Student: A tyrosine sits among charged residues at this site on a putative tRNA (cytidine(34)-2'-O)-methyltransferase from Deferribacterales. What suits such a surface?

The target is: MTLKVALFEPEIPQNTGNIARLCAGTDVELILIGKLGFSLSDKYLKRAGLDYWEYVTLHKVDTLEQFFSQFPDNIYEYAFLSKFGEKYYTEIPLSDNIITIFGNESSGLPEMIRDRFMDRLYRIPMNDKIRSQNLSNSVAIVLYDILRRNNFGGLF

The starting minibinder is: QKYFDFDKLTEGQFDALMEMYDKIQESIEEMAEKGASDEEIQKEYKDFKEQVEKFLENALEKNEANQ

Predicted complex (target, then binder):
Amino acid sequence: MTLKVALFEPEIPQNTGNIARLCAGTDVELILIGKLGFSLSDKYLKRAGLDYWEYVTLHKVDTLEQFFSQFPDNIYEYAFLSKFGEKYYTEIPLSDNIITIFGNESSGLPEMIRDRFMDRLYRIPMNDKIRSQNLSNSVAIVLYDILRRNNFGGLF
Amino acid sequence: QKYFDFDKLTEGQFDALMEMYDKIQESIEEMAEKGASDEEIQKEYKDFKEQVEKFLENALEKNEANQ
């Protein structure tokens, strides 16, 4: 089983940094889609304390359409994290190749994703006191549920 | 969207920029906890992006004037 985390136009560098650390420690690959709200220069990464960034397999794609072309859904099981999902994140199917896709901090995923992939939307259940979970927390919750269901293969 | 060379920021300017990102994340989270609408949160972040652009323009102008 392979697992990738994709971030759509992430906006807050500390969240992406936390997610990169998570990916480095789990052999999960990271995909960054579209424009970033911050720089990925070596100086920025070192000053942000991300010395382990070199252990992350990183993919950059400029657009959603390039993402769909490079990681097609006849090979990869897509799982979009969205508050509009009718299924819980725990219902994401285990398959040989999984990509979990997360929206940015301010706007989430583009509306076209809801229209095109309605049956691939999954949510993190919450009470009604908050409307969303922090992006890096959301990634950790979903990632480790999938890893747990795969018996932490390759981790110790 | 303007391209900015973050590598040209001084150590203090970089730290100030990171503090700005910390504050906007805290603000968005607090707004969501208090029942702010999606539109209110998106406007807050849009206003923040304008602040970052202005901060970067001023910082880089100062650095060029000092060099």

Tutor: All structures and outcomes here are computed, with no experiment to confirm them. The binder uses two helices and neighboring loops. Each variant carries binder substitutions and is compared with the parent sequence, the best design so far.

Student: What about methionine in place of Gln1, asparagine in place of Asp38 and leucine in place of Ile41?

Tutor: That ranks worse, with no reliable placement. Asp38, on helix 2, forms salt bridges with target Lys83 and Arg131 in the parent sequence. The other two hardly touch the target, so losing that charge is the likeliest cause.

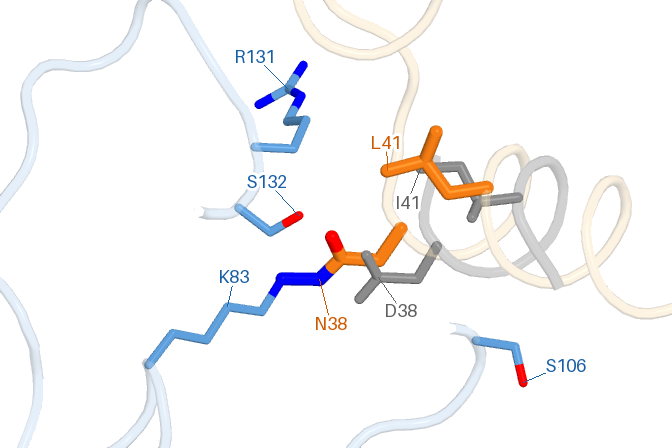
Asn38 and Leu41 near target Lys83, Ser106 and Arg131, with old side chains gray, new ones orange and target residues blue. Each close-up shows one of several predicted models, with close polar atoms joined by dashes; the text follows the consensus of the predictions, so the two can differ.

Student: Glutamine in place of Glu11, and tryptophan in place of both Phe14 and Asp38?

Tutor: It scores far below the parent sequence. On helix 1, binder Glu11 originally pairs with target Arg47, while Phe14 rests against target Tyr44 and Arg47. Removing two acids while adding bulk may explain why no convincing complex emerges.

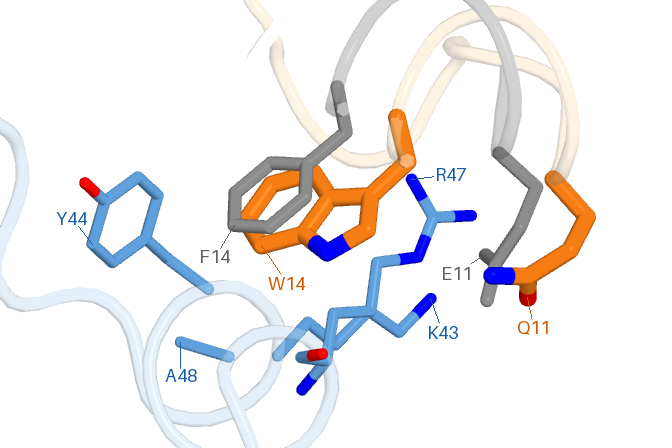
Trp14 and Gln11 substitutions near target Tyr44 and Arg47.

Student: Tryptophan in place of Ser37, tyrosine in place of Asp38 and asparagine in place of Gln42?

Tutor: This ranks worse and docks uncertainly. Ser37 and Gln42 only graze the target, so suspicion again falls on losing Asp38, though that change is not isolated.

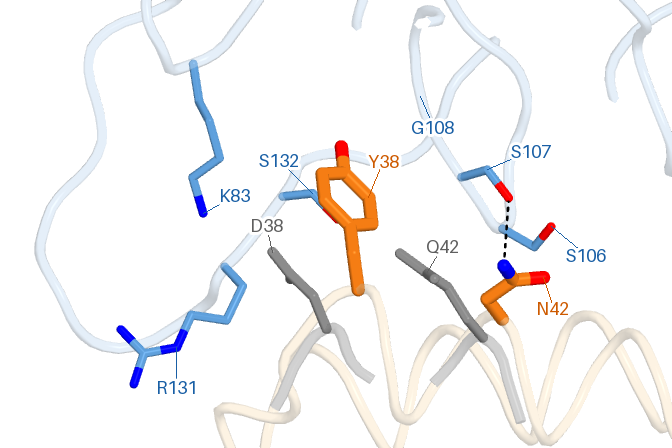
Tyr38 and Asn42 substitutions near target Lys83, Ser107 and Arg131.

Student: Glutamate in place of Phe14, glutamine in place of Tyr21 and arginine in place of Glu33?

Tutor: The variant ranks far worse, without a dependable pose. Tyr21 normally lies against target Ile12 and Pro13 and hydrogen-bonds to the target's Gly37 backbone; Glu33 meets target Ile130. Stripping two rings from helix 1 probably costs substantial packing.

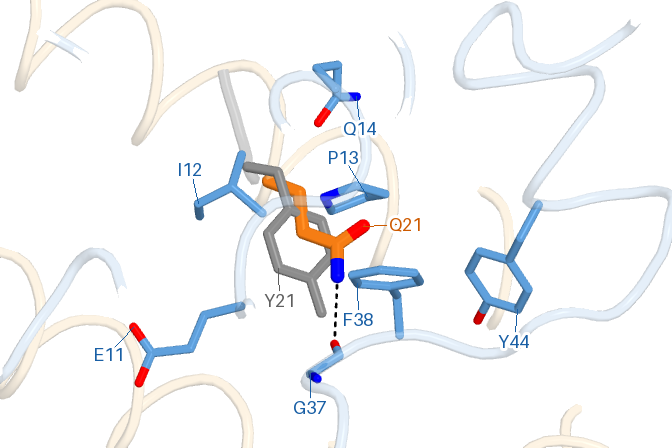
The Gln21 substitution near target Ile12, Pro13 and Gly37.

Student: Just threonine in place of Met18?

Tutor: That alone ranks worse, leaving placement uncertain. Met18 reaches from helix 1 to target Pro13 and Tyr44. Short, branched threonine probably cannot span that distance, and it suits helices less well.

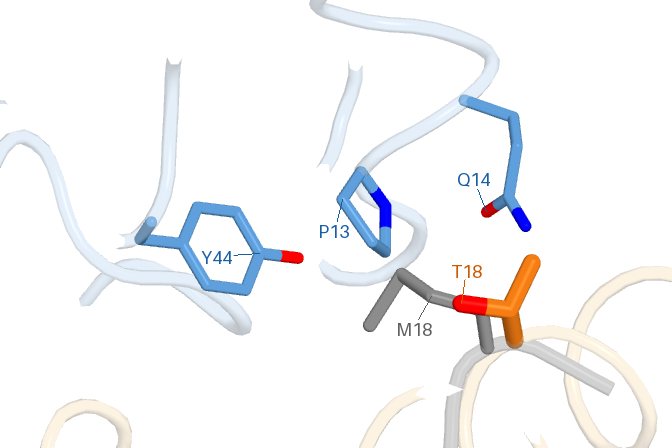
The Thr18 substitution near target Pro13, Gln14 and Tyr44.

Student: Tyrosine in place of Phe6, lysine in place of Glu29 and phenylalanine in place of Ile41?

Tutor: It scores below the parent sequence, where Phe6 touches target Ser39 and Glu29 hydrogen-bonds to target Asn134. With no trustworthy new pose, the charge reversal and added bulk cannot be disentangled.

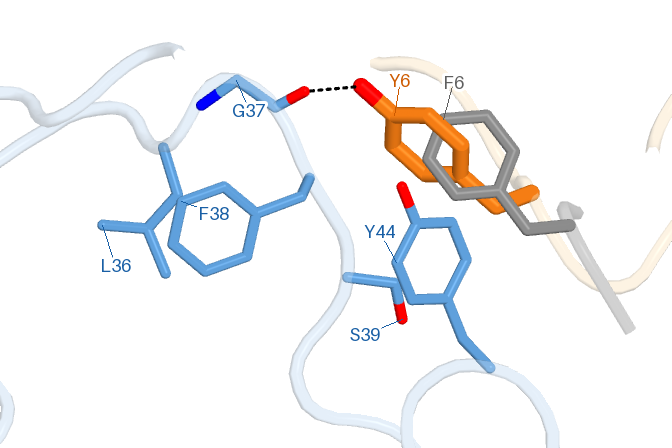
The Tyr6 substitution near target Phe38 and Ser39.

Student: Leucine in place of Tyr45?

Tutor: Leucine ranks worse and gives no clear docking. Tyr45, on helix 2, packs against target Glu11 and Ser106 and hydrogen-bonds to that glutamate's backbone. Hydrophobicity alone seems insufficient here.

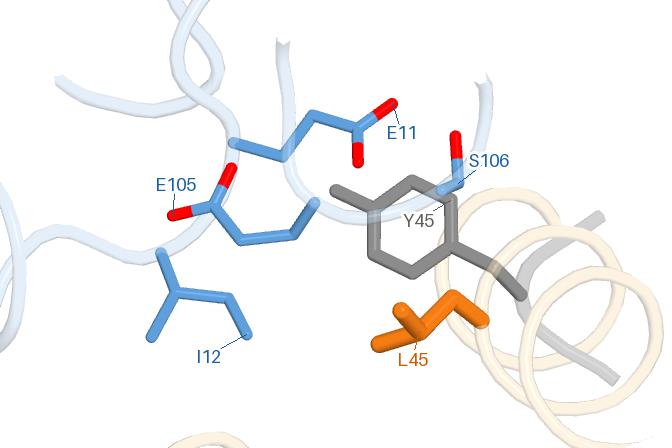
The Leu45 substitution near target Glu11, Ile12 and Ser106.

Student: And glutamine in place of Tyr45?

Tutor: Glutamine ranks far worse, also without reliable docking. It can hydrogen-bond but lacks a broad nonpolar face, suggesting that the ring matters.

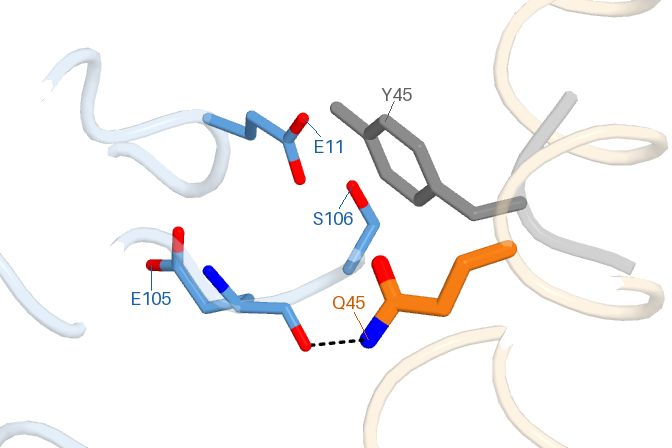
The Gln45 substitution near target Glu11, Glu105 and Ser106.

Student: Asparagine in place of Gln25?

Tutor: The ranking is about the same, so Gln25 stays. The shorter amide on helix 1 still meets target Ile12 and Asn15 but loses its hydrogen bond to target Asn134. New contacts from binder Phe4 and Ala32 may compensate.

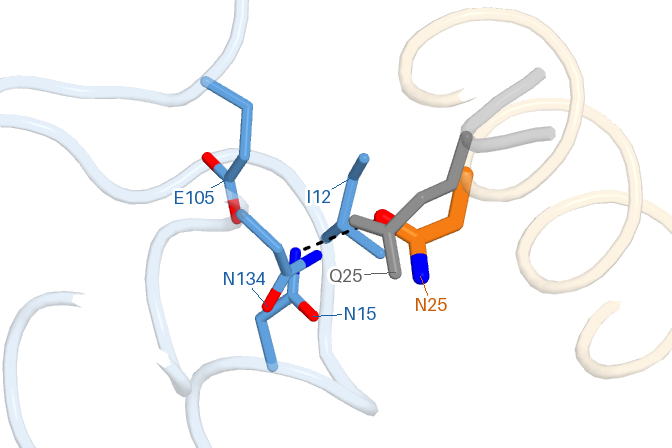
The Asn25 substitution near target Ile12, Asn15 and Asn134.

Student: Tryptophan in place of Phe6, threonine in place of Asp22 and glutamate in place of Asp38?

Tutor: This ranks better and becomes the parent sequence. From its loop, Trp6 covers target Phe38 as well as Ser39. Thr22 keeps the hydrogen bond to target Gln14, while Glu38 loses the salt bridges and only brushes target Arg131. The larger ring plausibly helps, but all three change together.

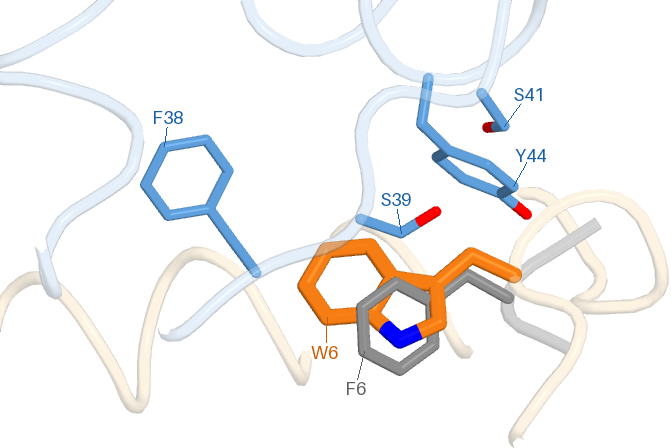
The Trp6 substitution near target Phe38 and Ser39.

Student: Tyrosine in place of Phe14?

Tutor: It scores above the parent sequence and is carried forward. The ring stays against target Tyr44 but leaves target Arg47. Binder Glu11 gains a backbone hydrogen bond to target Tyr44 and Ile41 meets target Ser106, while Glu29 releases target Asn134. The hydroxyl has no evident partner, so the benefit may be indirect.

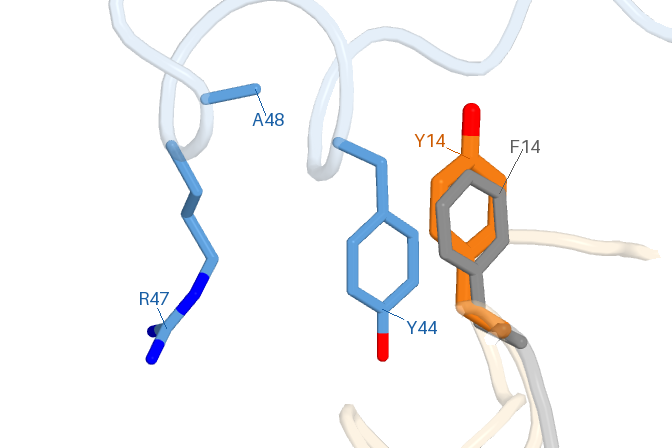
The Tyr14 substitution near target Tyr44 and Arg47.

Student: Phenylalanine in place of both Tyr14 and Tyr45, with arginine in place of Ala32?

Tutor: They rank roughly level and are not kept. Phe14 regains target Arg47, Arg32 hydrogen-bonds to the backbone of target Glu105 and Ser106, and Phe45 trades its hydrogen bond for packing against target Ile12. Backbone bonds to target Tyr44 disappear, so gains and losses may cancel.

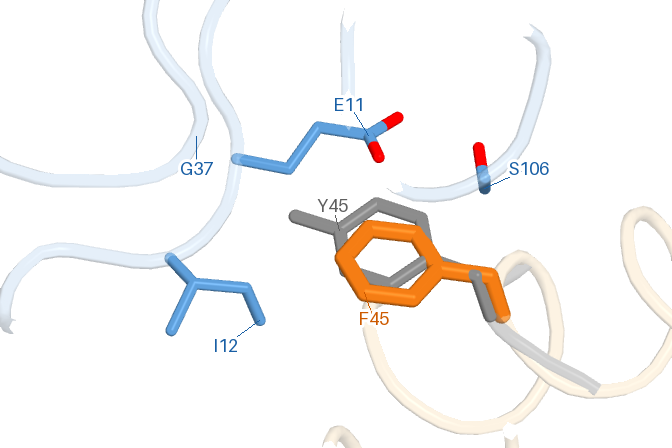
The Phe45 substitution near target Glu11, Ile12 and Ser106.

Student: Methionine in place of Thr10, isoleucine in place of Glu11 and tyrosine in place of Lys49?

Tutor: That scores far below the parent sequence, with no credible pose. Binder Thr10 and Glu11 otherwise make backbone hydrogen bonds to target Tyr44, while Lys49 scarcely reaches target Gly37. Hydrophobic replacements might disturb the start of helix 1.

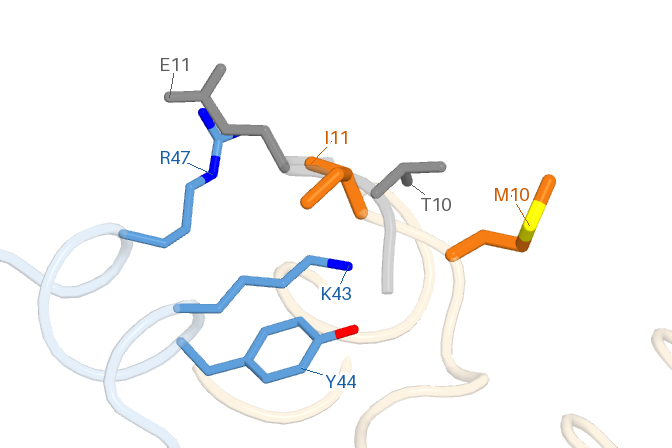
Ile11 and Met10 substitutions near target Lys43, Tyr44 and Arg47.

Student: Threonine in place of Asp7, and phenylalanine in place of both Leu9 and Tyr45?

Tutor: The combination ranks far worse. Asp7 and Leu9 tie the binder's loop to target Ser41 through Tyr44 with hydrogen bonds; Thr7 loses steady contact and Phe9 merely grazes target Lys43. Phe45 packs as it does in the level-ranking variant, pointing to the loop as the problem.

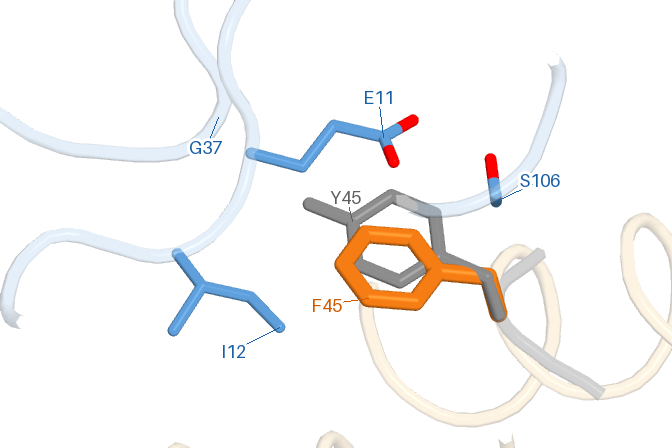
The Phe45 substitution beside target Glu11, Ile12 and Gly37.

Student: Aspartate in place of both Glu11 and Glu38, with phenylalanine in place of Tyr45?

Tutor: This ranks better, and all three enter the parent sequence. Asp11 exchanges contact with target Tyr44 for a salt bridge to target Lys43. Asp38 pairs with target Lys83 and Arg131, where the outgoing parent's Glu38 pairs only with the lysine. Phe45 again adds target Ile12. Better charge pairing may contribute, and the hydroxyl of Tyr45 looks dispensable.

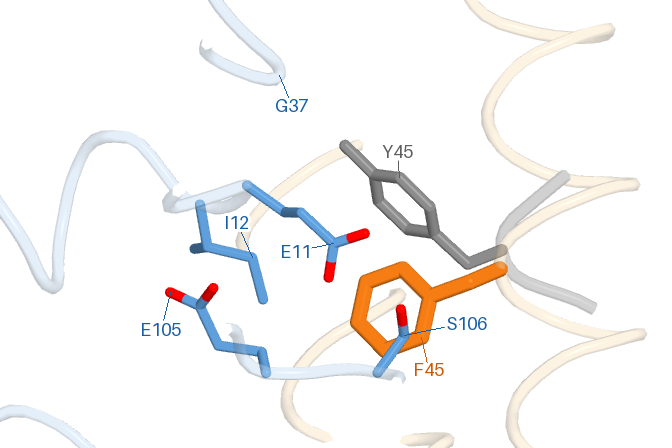
The Phe45 substitution near target Glu11, Ile12, Glu105 and Ser106.

Student: Aspartate in place of Thr22, glutamine in place of Lys23 and arginine in place of Ala32?

Tutor: It ranks far worse, and the binder sits differently. Position 22 loses target Gln14, previously unengaged position 23 meets target Gln14 and Asn15, and Arg32 finds no steady partner. Asp22 and Arg32 are tolerated in other designs, so the contacts do not explain the shift.

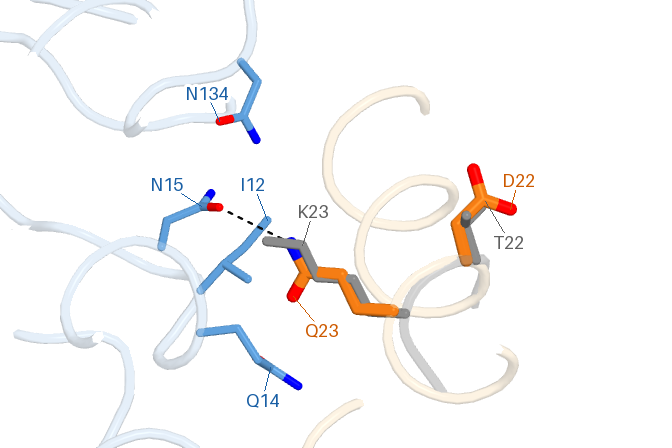
Gln23 and Asp22 substitutions near target Gln14 and Asn15, with the old binder laid onto the new pose.

Student: Arginine in place of Asp7, leucine in place of Thr22 and tyrosine in place of Ser37?

Tutor: These score far below the parent sequence. Arg7 loses aspartate's hydrogen bonds to the backbone of target Asp42 and Lys43, and Leu22 touches target Gln14 without hydrogen-bonding. Tyr37 stays peripheral, while Tyr21 loses target Ile12. The missing polar contacts are a plausible cause.

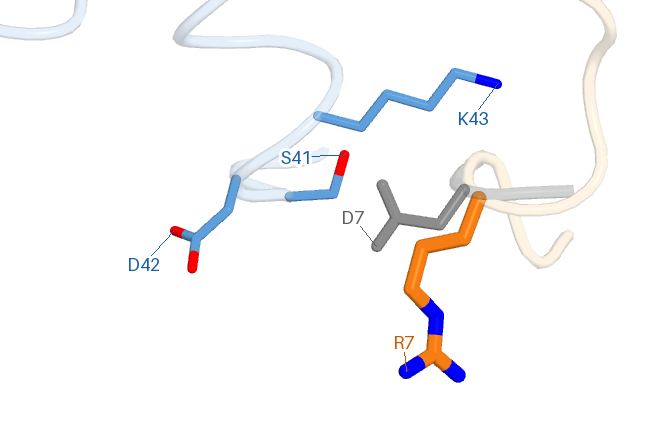
The Arg7 substitution near target Ser41, Asp42 and Lys43.

Student: Lysine in place of Ser27, and arginine in place of both Ala32 and Lys49?

Tutor: It is essentially a tie, so the parent sequence stands. Position 27 remains out of contact, and Arg49 preserves lysine's salt bridge to target Glu11. Arg32 engages target Glu105 and Arg131, perhaps offset by Ala36 losing its backbone bond to that target arginine.

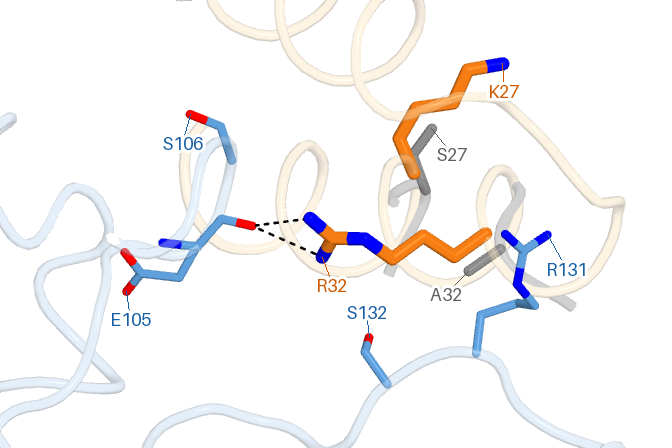
Arg32 and Lys27 substitutions, shown with target Glu105 and Arg131.

Student: Serine in place of Asp7, glutamate in place of Asp11 and lysine in place of Tyr14?

Tutor: The variant ranks far worse. Neither Ser7 nor Lys14 holds a steady contact, and binder Glu11 switches its salt bridge from target Lys43 to Arg47. Tyr14 lies against both those positive residues, which would probably repel a lysine.

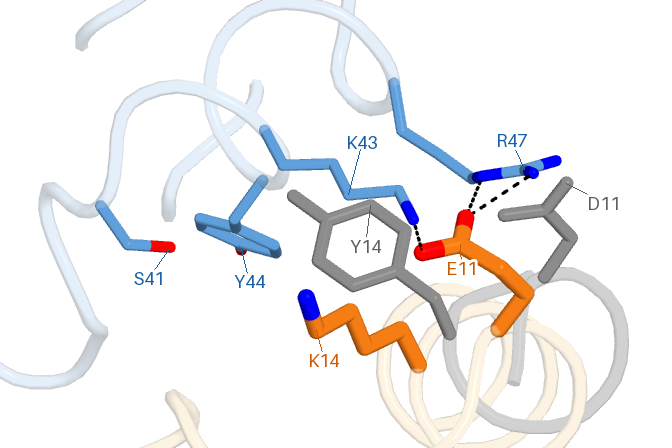
Lys14 and Glu11 substitutions near target Lys43, Tyr44 and Arg47.

Student: Which design comes out best overall?

Tutor: The one carrying Trp6, Asp11, Tyr14, Thr22 and Phe45, with Asp38 restored. It ranks far better than the start, and its interface is confidently predicted.

Its sequence is: QKYFDWDKLTDGQYDALMEMYTKIQESIEEMAEKGASDEEIQKEFKDFKEQVEKFLENALEKNEANQ

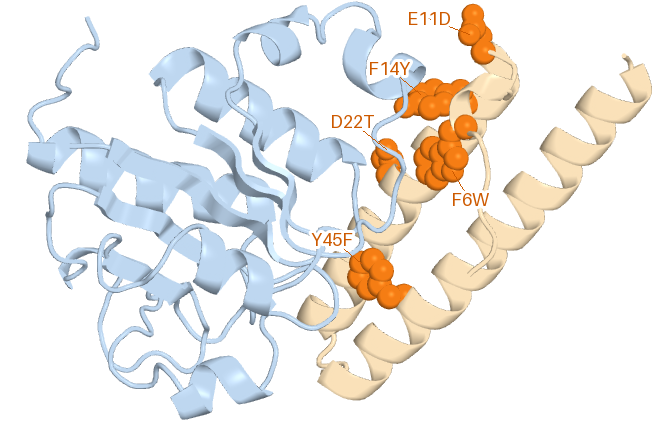
The final complex, with the target pale blue, the binder pale orange and side chains that differ from the start as orange spheres.

Student: So what does this target want from a binder?

Tutor: The predictions favor substantial nonpolar side chains around target Ile12 and Pro13, supplied by binder Met18, Tyr21 and an aromatic ring at 45. They also favor Tyr14 and, as part of a combination, Trp6 against target Phe38. Nearby, binder positions 22 and 25 suit polar groups that hydrogen-bond to target Gln14 and Asn15.

Acids suit the positive patches: binder Asp11 meets target Lys43, Asp15 meets target Arg47, and Asp38 meets target Lys83 and Arg131. Binder Asp7 secures the loop against the target backbone, while a positive residue at binder position 49 complements target Glu11.

Single substitutions argue against threonine at binder position 18 and leucine or glutamine at 45. Less directly, combined variants argue against replacing Asp7, removing the acid at 38 or putting a charge at 14.